# Designing a helical minibinder against a DUF4406 domain

The target is a DUF4406 domain-containing protein from the Terrabacteria group, and the sequence used may cover just one domain.

Target sequence: MTATEGRFAPADEDLELPEPLGECPEVPCRRVIVYIAGPMTGLPDFNYPAFHAKAAELRAQGYEVRSPAEQTTGTTDRPWEFYMRLALRLLLDADQIHMLPGWSNSSGACLEYHIANRLGMRVSGADA

Starting binder, 74 residues: QSYLLEKKEKALKKMIKDVEKDPDELGRLFGRNLRKNRGPDAKISSEEAKKFVLEILYEFLAMLREKIKKAKAQ

A model of the two together, with the target as the first chain:
Amino acid sequence: MTATEGRFAPADEDLELPEPLGECPEVPCRRVIVYIAGPMTGLPDFNYPAFHAKAAELRAQGYEVRSPAEQTTGTTDRPWEFYMRLALRLLLDADQIHMLPGWSNSSGACLEYHIANRLGMRVSGADA
Amino acid sequence: QSYLLEKKEKALKKMIKDVEKDPDELGRLFGRNLRKNRGPDAKISSEEAKKFVLEILYEFLAMLREKIKKAKAQ
């Protein structure tokens, strides 16, 4: 039996390998962090199902994910500037941005796309 | 290490300098978002949008510098 990832001092000859991409196998490194951007307002359930599905897909591939759909409580009692600052903080923390379908029609997603490009971040999904 | 954070800091400082001279696409996008989200009677001048963009970018620069400081202290 190999040790779990969170307990680095196993006496065993074989360490249990955590799931691929849930750990760095030979060299300590951090996972690539992906921020998900896309349209929300005007779509059913604020398009949360699309954000959640993409987050699950990316996590299964070994990425860490930052998703604005996971940060909101569903309340809108704060000014948009408050939520924009939260979203941009998540973006600043990320290594890459992934664009969901329809992003080019979303003013918020376009803003995030522009900032990500200016910060030199890798972009995926922009052809959608 | 702190190399990737410092690279992001340089890009952010350049973005701030560019916006100070000419907000360009970033100023336009922020202004559009502000007008769309403040309601039907809201008016946002281009100077107001520029000021808002710069406030946010300087906040991010401070946050990023703090992260770099912590990374170097390790």

The site is mostly helical. Its nonpolar residues include Trp80, Leu88, Leu92, Leu111, Ile115 and Leu119, and its charged ones include Glu81, Arg85, Arg89, Asp93 and Arg118. The binder meets it with three helices.

Every structure and binding effect here comes from computation rather than experiment. Each candidate applies its swaps to the parent sequence, the best binder so far, and is compared with it.

## 1. M15D, F30K, E59D

Binder Met15 rests on target Arg118 and Leu119, Phe30 on target Leu111, and Glu59 pairs with target Arg85. The model says these swaps weaken the interface.

The binder shifts position. Asp15 pairs with target Arg118 but leaves Leu119, Lys30 finds no steady partner, and Asp59 keeps its salt bridge. Charges probably make poor replacements for nonpolar packing here.

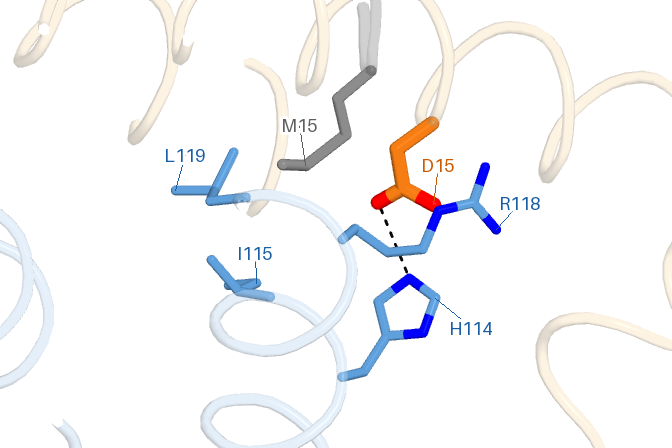
M15D near target His114, Ile115, Arg118 and Leu119, with the old side chain gray, the new one orange and target residues blue. The close-ups each come from a single predicted structure, whose polar contacts are dashed; the discussion ignores those that don't recur across predictions.

## 2. L12F, E25L, N37R

Binder Leu12 grazes target Leu119, Glu25 lies against target His114, and Asn37 against target Trp80. This form is predicted to grip the target far less tightly.

The model cannot place the binder with confidence, so there are no contacts to explain the loss.

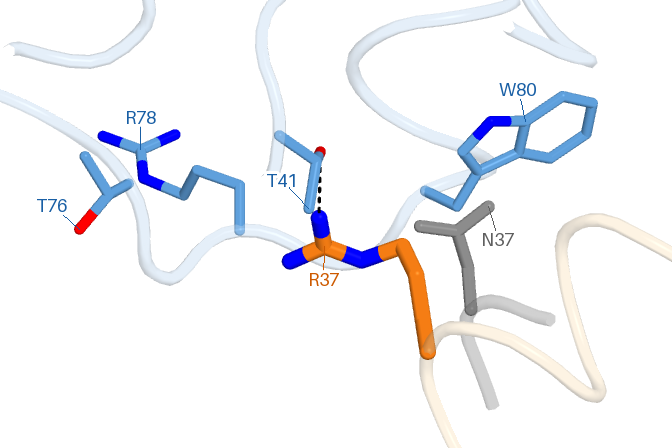
N37R with target Thr41, Thr76, Arg78 and Trp80.

## 3. L12W, E59Q, K67L

Binder Leu12 lightly touches target Leu119, while Glu59 and Lys67 form salt bridges with target Arg85 and Asp93, respectively. Against the target, this form is computed to perform far worse than the parent sequence.

Again no reliable pose emerges. Removing the charge pairs could matter, as could a bulky ring at binder position 12, a feature shared with candidate 2.

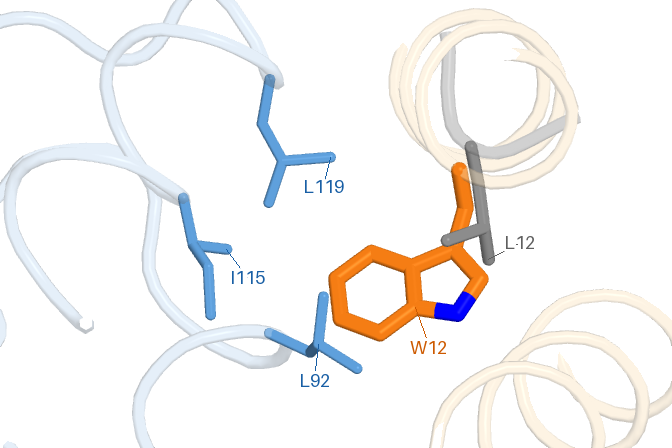
L12W with target Leu92, Ile115 and Leu119.

## 4. R38Q, F52H, F60Y

Binder Arg38 pairs with target Glu81, which Phe52 also touches, and Phe60 covers target Leu88 and Leu92. This variant's predicted binding is weaker than that of the parent sequence.

Gln38 loses the salt bridge and His52 scarcely reaches target Glu81. Tyr60 hydrogen bonds to the backbone of target Leu92 and trades Leu88 for Leu119, which apparently does not compensate.

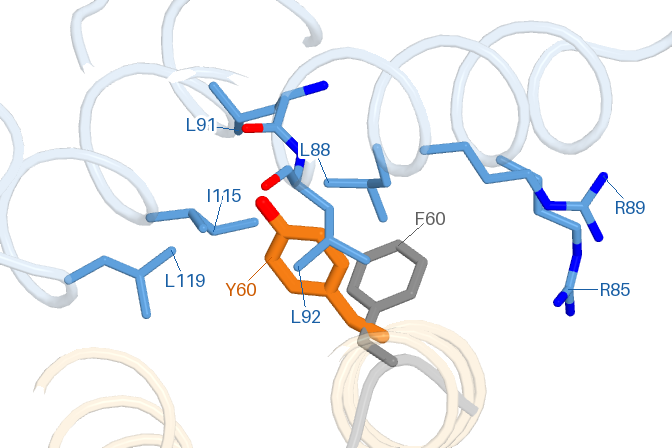
F60Y with target Leu88, Leu92, Leu119 and neighbors.

## 5. K13E, N37H, F60L

Binder Lys13 has no steady target contact, Asn37 lies against target Trp80, and Phe60 covers target Leu88 and Leu92. The computed call is that binding is up, and this candidate becomes the parent sequence.

Glu13 stays off the interface and His37 keeps the contact with target Trp80. Leu60 adds target Arg89 to its partners, and binder Leu64 now reaches target Leu92. The smaller leucine may let the third helix settle better, though its effect is not isolated.

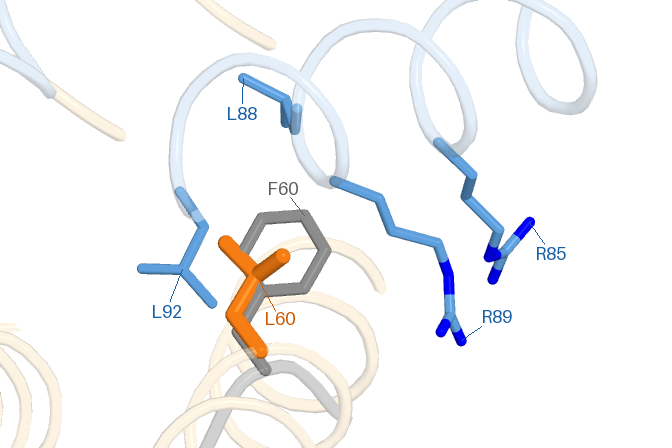
F60L with target Arg85, Leu88, Arg89 and Leu92.

## 6. M15Q, L29P, E59D

Binder Met15 rests on target Arg118 and Leu119, Leu29 nestles against target Cys110, Leu111 and His114, and Glu59 pairs with target Arg85. Given these swaps, the binder is expected to bind far worse.

Gln15 loses target Leu119 and Pro29 holds no steady contact, while Asp59 keeps its salt bridge. Proline lacks a backbone NH and probably also disturbs the second helix.

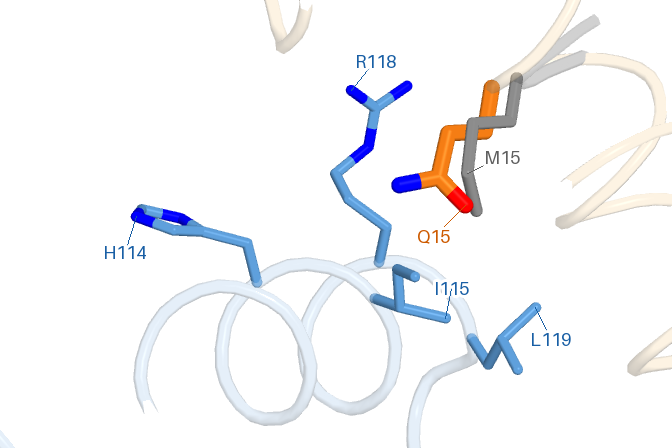
M15Q with target His114, Ile115, Arg118 and Leu119.

## 7. H37N, L60F, L64F

Binder His37 lies against target Trp80, Leu60 against target Leu88, Arg89 and Leu92, and Leu64 against that same Leu92. The model says these swaps greatly weaken the interface.

Each new residue keeps its predecessor's partners, but binder Met63 loses target Leu92. Neighboring phenylalanines may crowd this patch, although the contacts hardly explain so large a drop.

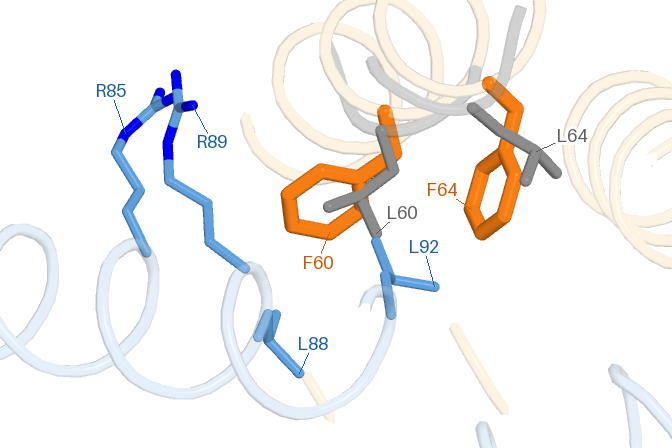
L60F and L64F with target Arg85, Leu88, Arg89 and Leu92.

## 8. L12A, K36N, L64I

Binder Leu12 now packs against target Leu119, Lys36 brushes target Thr41 and Ser107, and Leu64 touches target Leu92. This form is predicted to grip much less tightly.

Asn36 hydrogen bonds to target Ser107 and Ile64 keeps its partner. Ala12 hardly reaches target Leu119, and binder Lys8 loses its hydrogen bonds to the backbone of target Leu92 and Ala94, suggesting a loosened first helix.

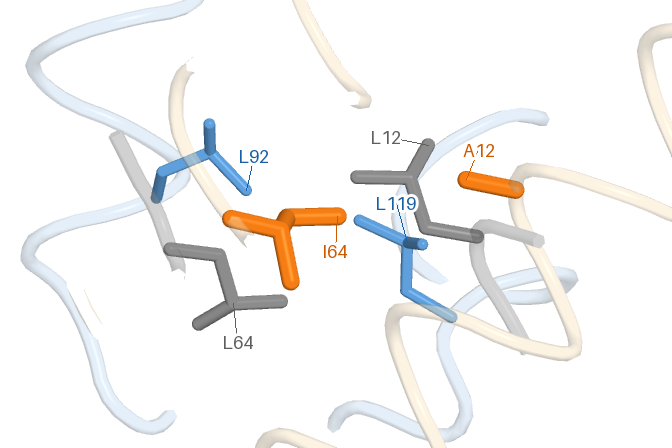
L64I and L12A with target Leu92 and Leu119.

## 9. A11G, L29F, L64I

Binder Ala11 touches target Leu119, Leu29 meets target Cys110, Leu111 and His114, and Leu64 touches target Leu92. In the model, this form performs worse than the parent sequence.

Gly11 only skims the target, Phe29 exchanges target Cys110 for Ile115, and Ile64 keeps its contact. The missing methyl group at position 11 or the larger ring at 29 could be responsible.

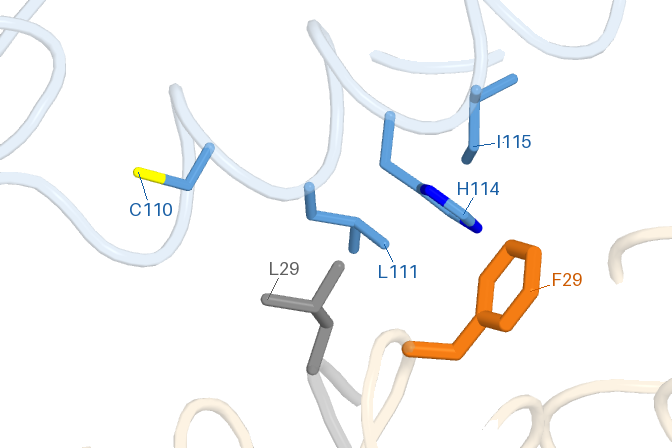
L29F with target Cys110, Leu111, His114 and Ile115.

## 10. Q1L, L4Q, L29V

Binder Gln1 and Leu4 have no steady partners, whereas Leu29 meets target Cys110, Leu111 and His114. Predicted binding for this variant is far weaker than for the parent sequence.

Leu1 and Gln4 merely brush the target near Arg30. Val29 retains only target Leu111, and binder Leu26 loses target Ile115. Valine is probably too short to fill this spot.

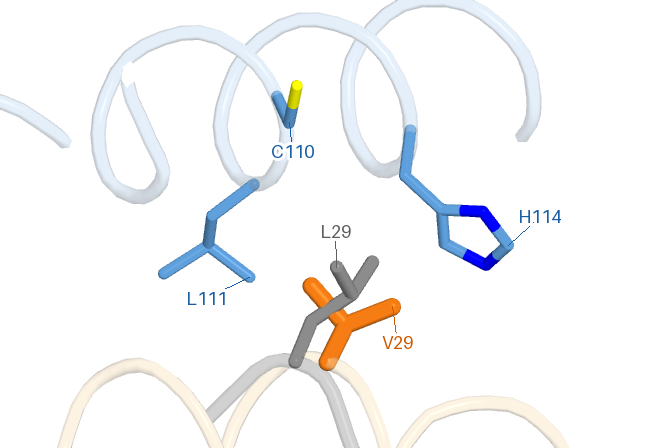
L29V with target Cys110, Leu111 and His114.

## 11. Q1M, E55D, E59K

Binder Gln1 has no steady partner, while Glu55 and Glu59 both pair with target Arg85. The modelled call is that binding is down.

Met1 reaches target Arg30, but neither Asp55 nor Lys59 holds a contact. Putting a positive charge where an acid faced arginine is the likeliest cost.

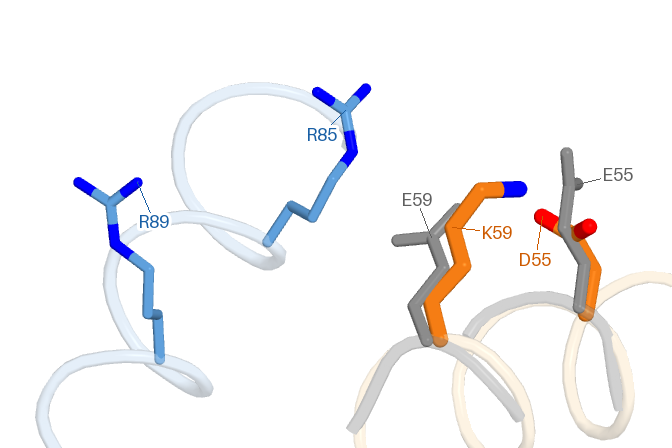
E59K and E55D with target Arg85 and Arg89.

## 12. F30L, R38M, E55R

Binder Phe30 covers target Leu111 and Ile115, Arg38 pairs with target Glu81, and Glu55 with target Arg85. With these swaps, the binder is expected to bind worse.

The pose moves. Arg55 takes over the salt bridge to target Glu81 that Met38 cannot make, and Leu30 only grazes target Cys110. As in candidate 1, losing the ring at position 30 accompanies a shift, so it may help seat the binder.

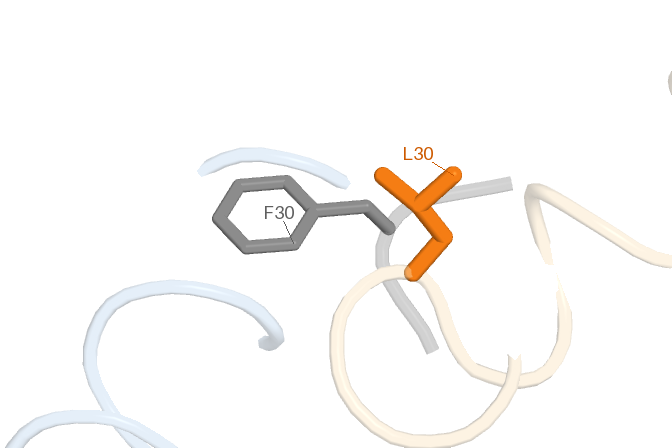
F30L with the old binder laid onto the new pose and no target residue near enough to draw.

## 13. G27T, N33G, L64I

Binder Gly27 has no steady partner, and Leu64 touches target Leu92. Binder Asn33 lies against target Trp80 and hydrogen bonds to target Ser107 and the Gly108 backbone. The model says these swaps strengthen the interface, and all three enter the parent sequence.

Thr27 stays off the target, Gly33 gives up the hydrogen bonds, Ile64 keeps its contact, and binder Asp24 gains a salt bridge to target Arg118. L64I also appears in weaker candidates, so the other swaps may matter more. Threonine might steady the helix or glycine relieve crowding, but the contacts do not settle it.

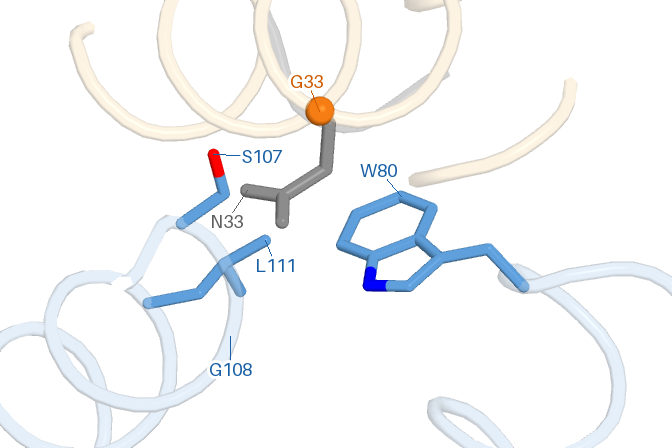
N33G with target Trp80, Ser107, Gly108 and Leu111.

## 14. K8R, L29P, M63F

Binder Lys8 hydrogen bonds to the backbone of target Leu92 and Ala94. Leu29 meets target Leu111 and His114, and Met63 meets target Arg89 and Leu92. This form is predicted to grip far less tightly.

Arg8 and Phe63 preserve the old contacts. Pro29 trades target His114 for Cys110, while binder Asp24 and Leu26 lose target Arg118 and Ile115, respectively. Proline again probably distorts the second helix.

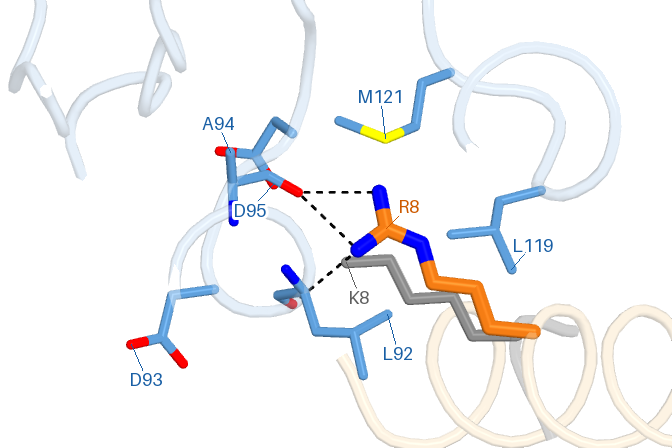
K8R with target Leu92, Ala94, Leu119 and neighbors.

## 15. K8F, A11E, L60F

Binder Lys8 bonds to the backbone of target Leu92 and Ala94 and, like Ala11, touches target Leu119. Leu60 covers target Leu88, Arg89 and Leu92. This form is computed to perform far worse than the parent sequence.

Phe8 packs against target Leu119 and Met121 but cannot make the hydrogen bonds, and Glu11 puts a charge against that leucine. Either could hurt, as could Phe60, despite its unchanged partners.

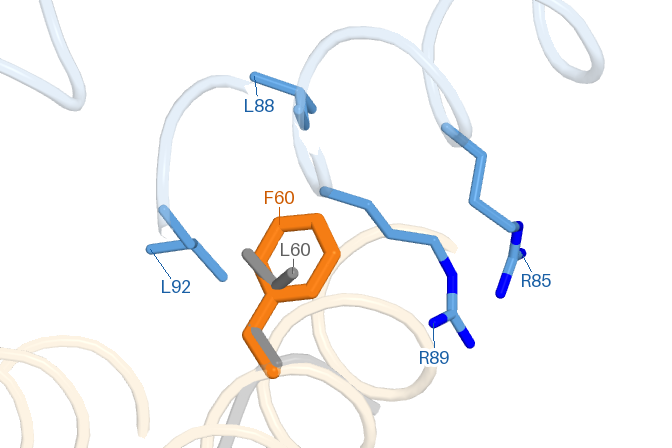
L60F with target Arg85, Leu88, Arg89 and Leu92.

## 16. L26Y, L29W, H37W

Binder Leu26 rests on target His114 and Ile115, Leu29 on target Leu111 and His114, and His37 on target Trp80. This variant's predicted binding is weaker than that of the parent sequence.

The binder repositions and Tyr26 has no steady contact. Trp29 adds hydrogen bonds to its existing partners, and Trp37 stays on target Trp80. The larger rings probably do not fit the earlier arrangement.

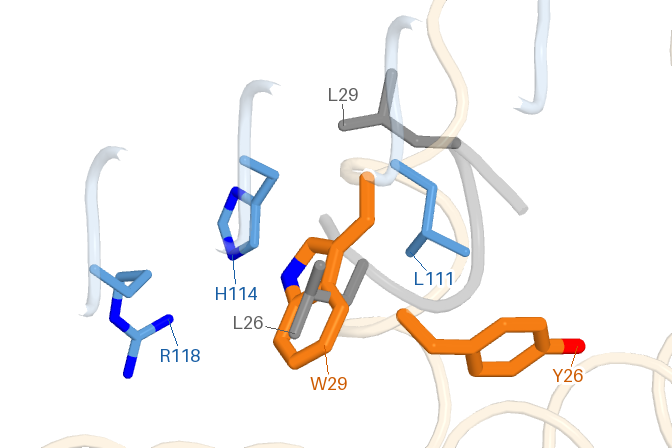
L29W and L26Y near target Leu111, His114 and Arg118, with the old binder laid onto the new pose.

## 17. L29I, E55D, I64V

Binder Leu29 meets target Leu111 and His114, Glu55 now only brushes target Arg85, and Ile64 touches target Leu92. The computed call is that binding is roughly flat, so the parent sequence stays.

Ile29 keeps its partners and adds target Cys110, while Asp55 and Val64 behave like their predecessors. Binder Asp18 loses its salt bridge to target Arg118, but Met15 and Leu26 gain packing. Isoleucine probably fits because it matches leucine in size.

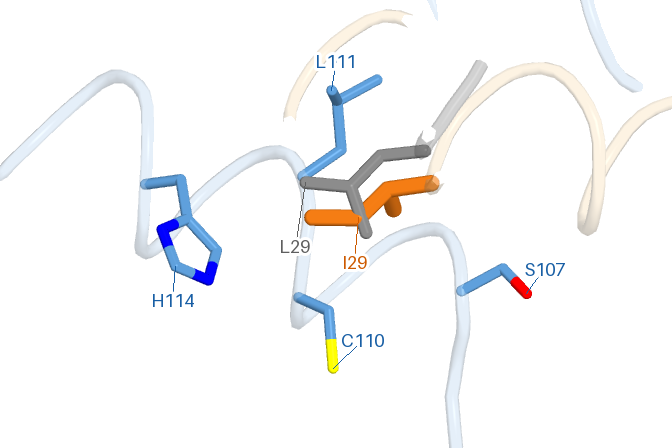
L29I with target Ser107, Cys110, Leu111 and His114.

## What the predictions favor

The best design is candidate 13, carrying K13E, G27T, N33G, N37H, F60L and L64I. Its predicted binding is far better than that of the starting binder, and its interface is modelled with confidence.

Final binder: QSYLLEKKEKALEKMIKDVEKDPDELTRLFGRGLRKHRGPDAKISSEEAKKFVLEILYELLAMIREKIKKAKAQ

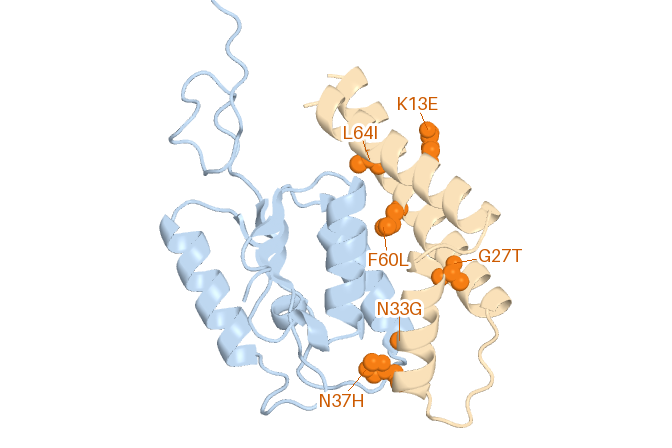
The final complex, with the target pale blue, the binder pale orange and side chains that differ from the start as orange spheres.

Because swaps come in groups, these preferences are inferences. The predictions favor closely fitted nonpolar packing: binder Ala11, Leu12 and Met15 on target Leu119; Leu26 and a leucine or isoleucine at 29 along target Leu111, His114 and Ile115; and Phe30, Leu34 and His37 around target Trp80. Target Leu92 suits binder Leu60, Met63 and a modest aliphatic residue at 64.

Polar contacts complete the interface. Binder Lys8 bonds to the target backbone, acids at 18 and 24 face target Arg118, and Glu59 faces target Arg85 and Arg89. Binder Arg38 and Lys67 pair with target Glu81 and Asp93, respectively.

The predictions argue against proline or valine at binder position 29, aromatic rings at 12, 26, 29, 60 or 64, charges in place of packing residues, and a positive charge at 59.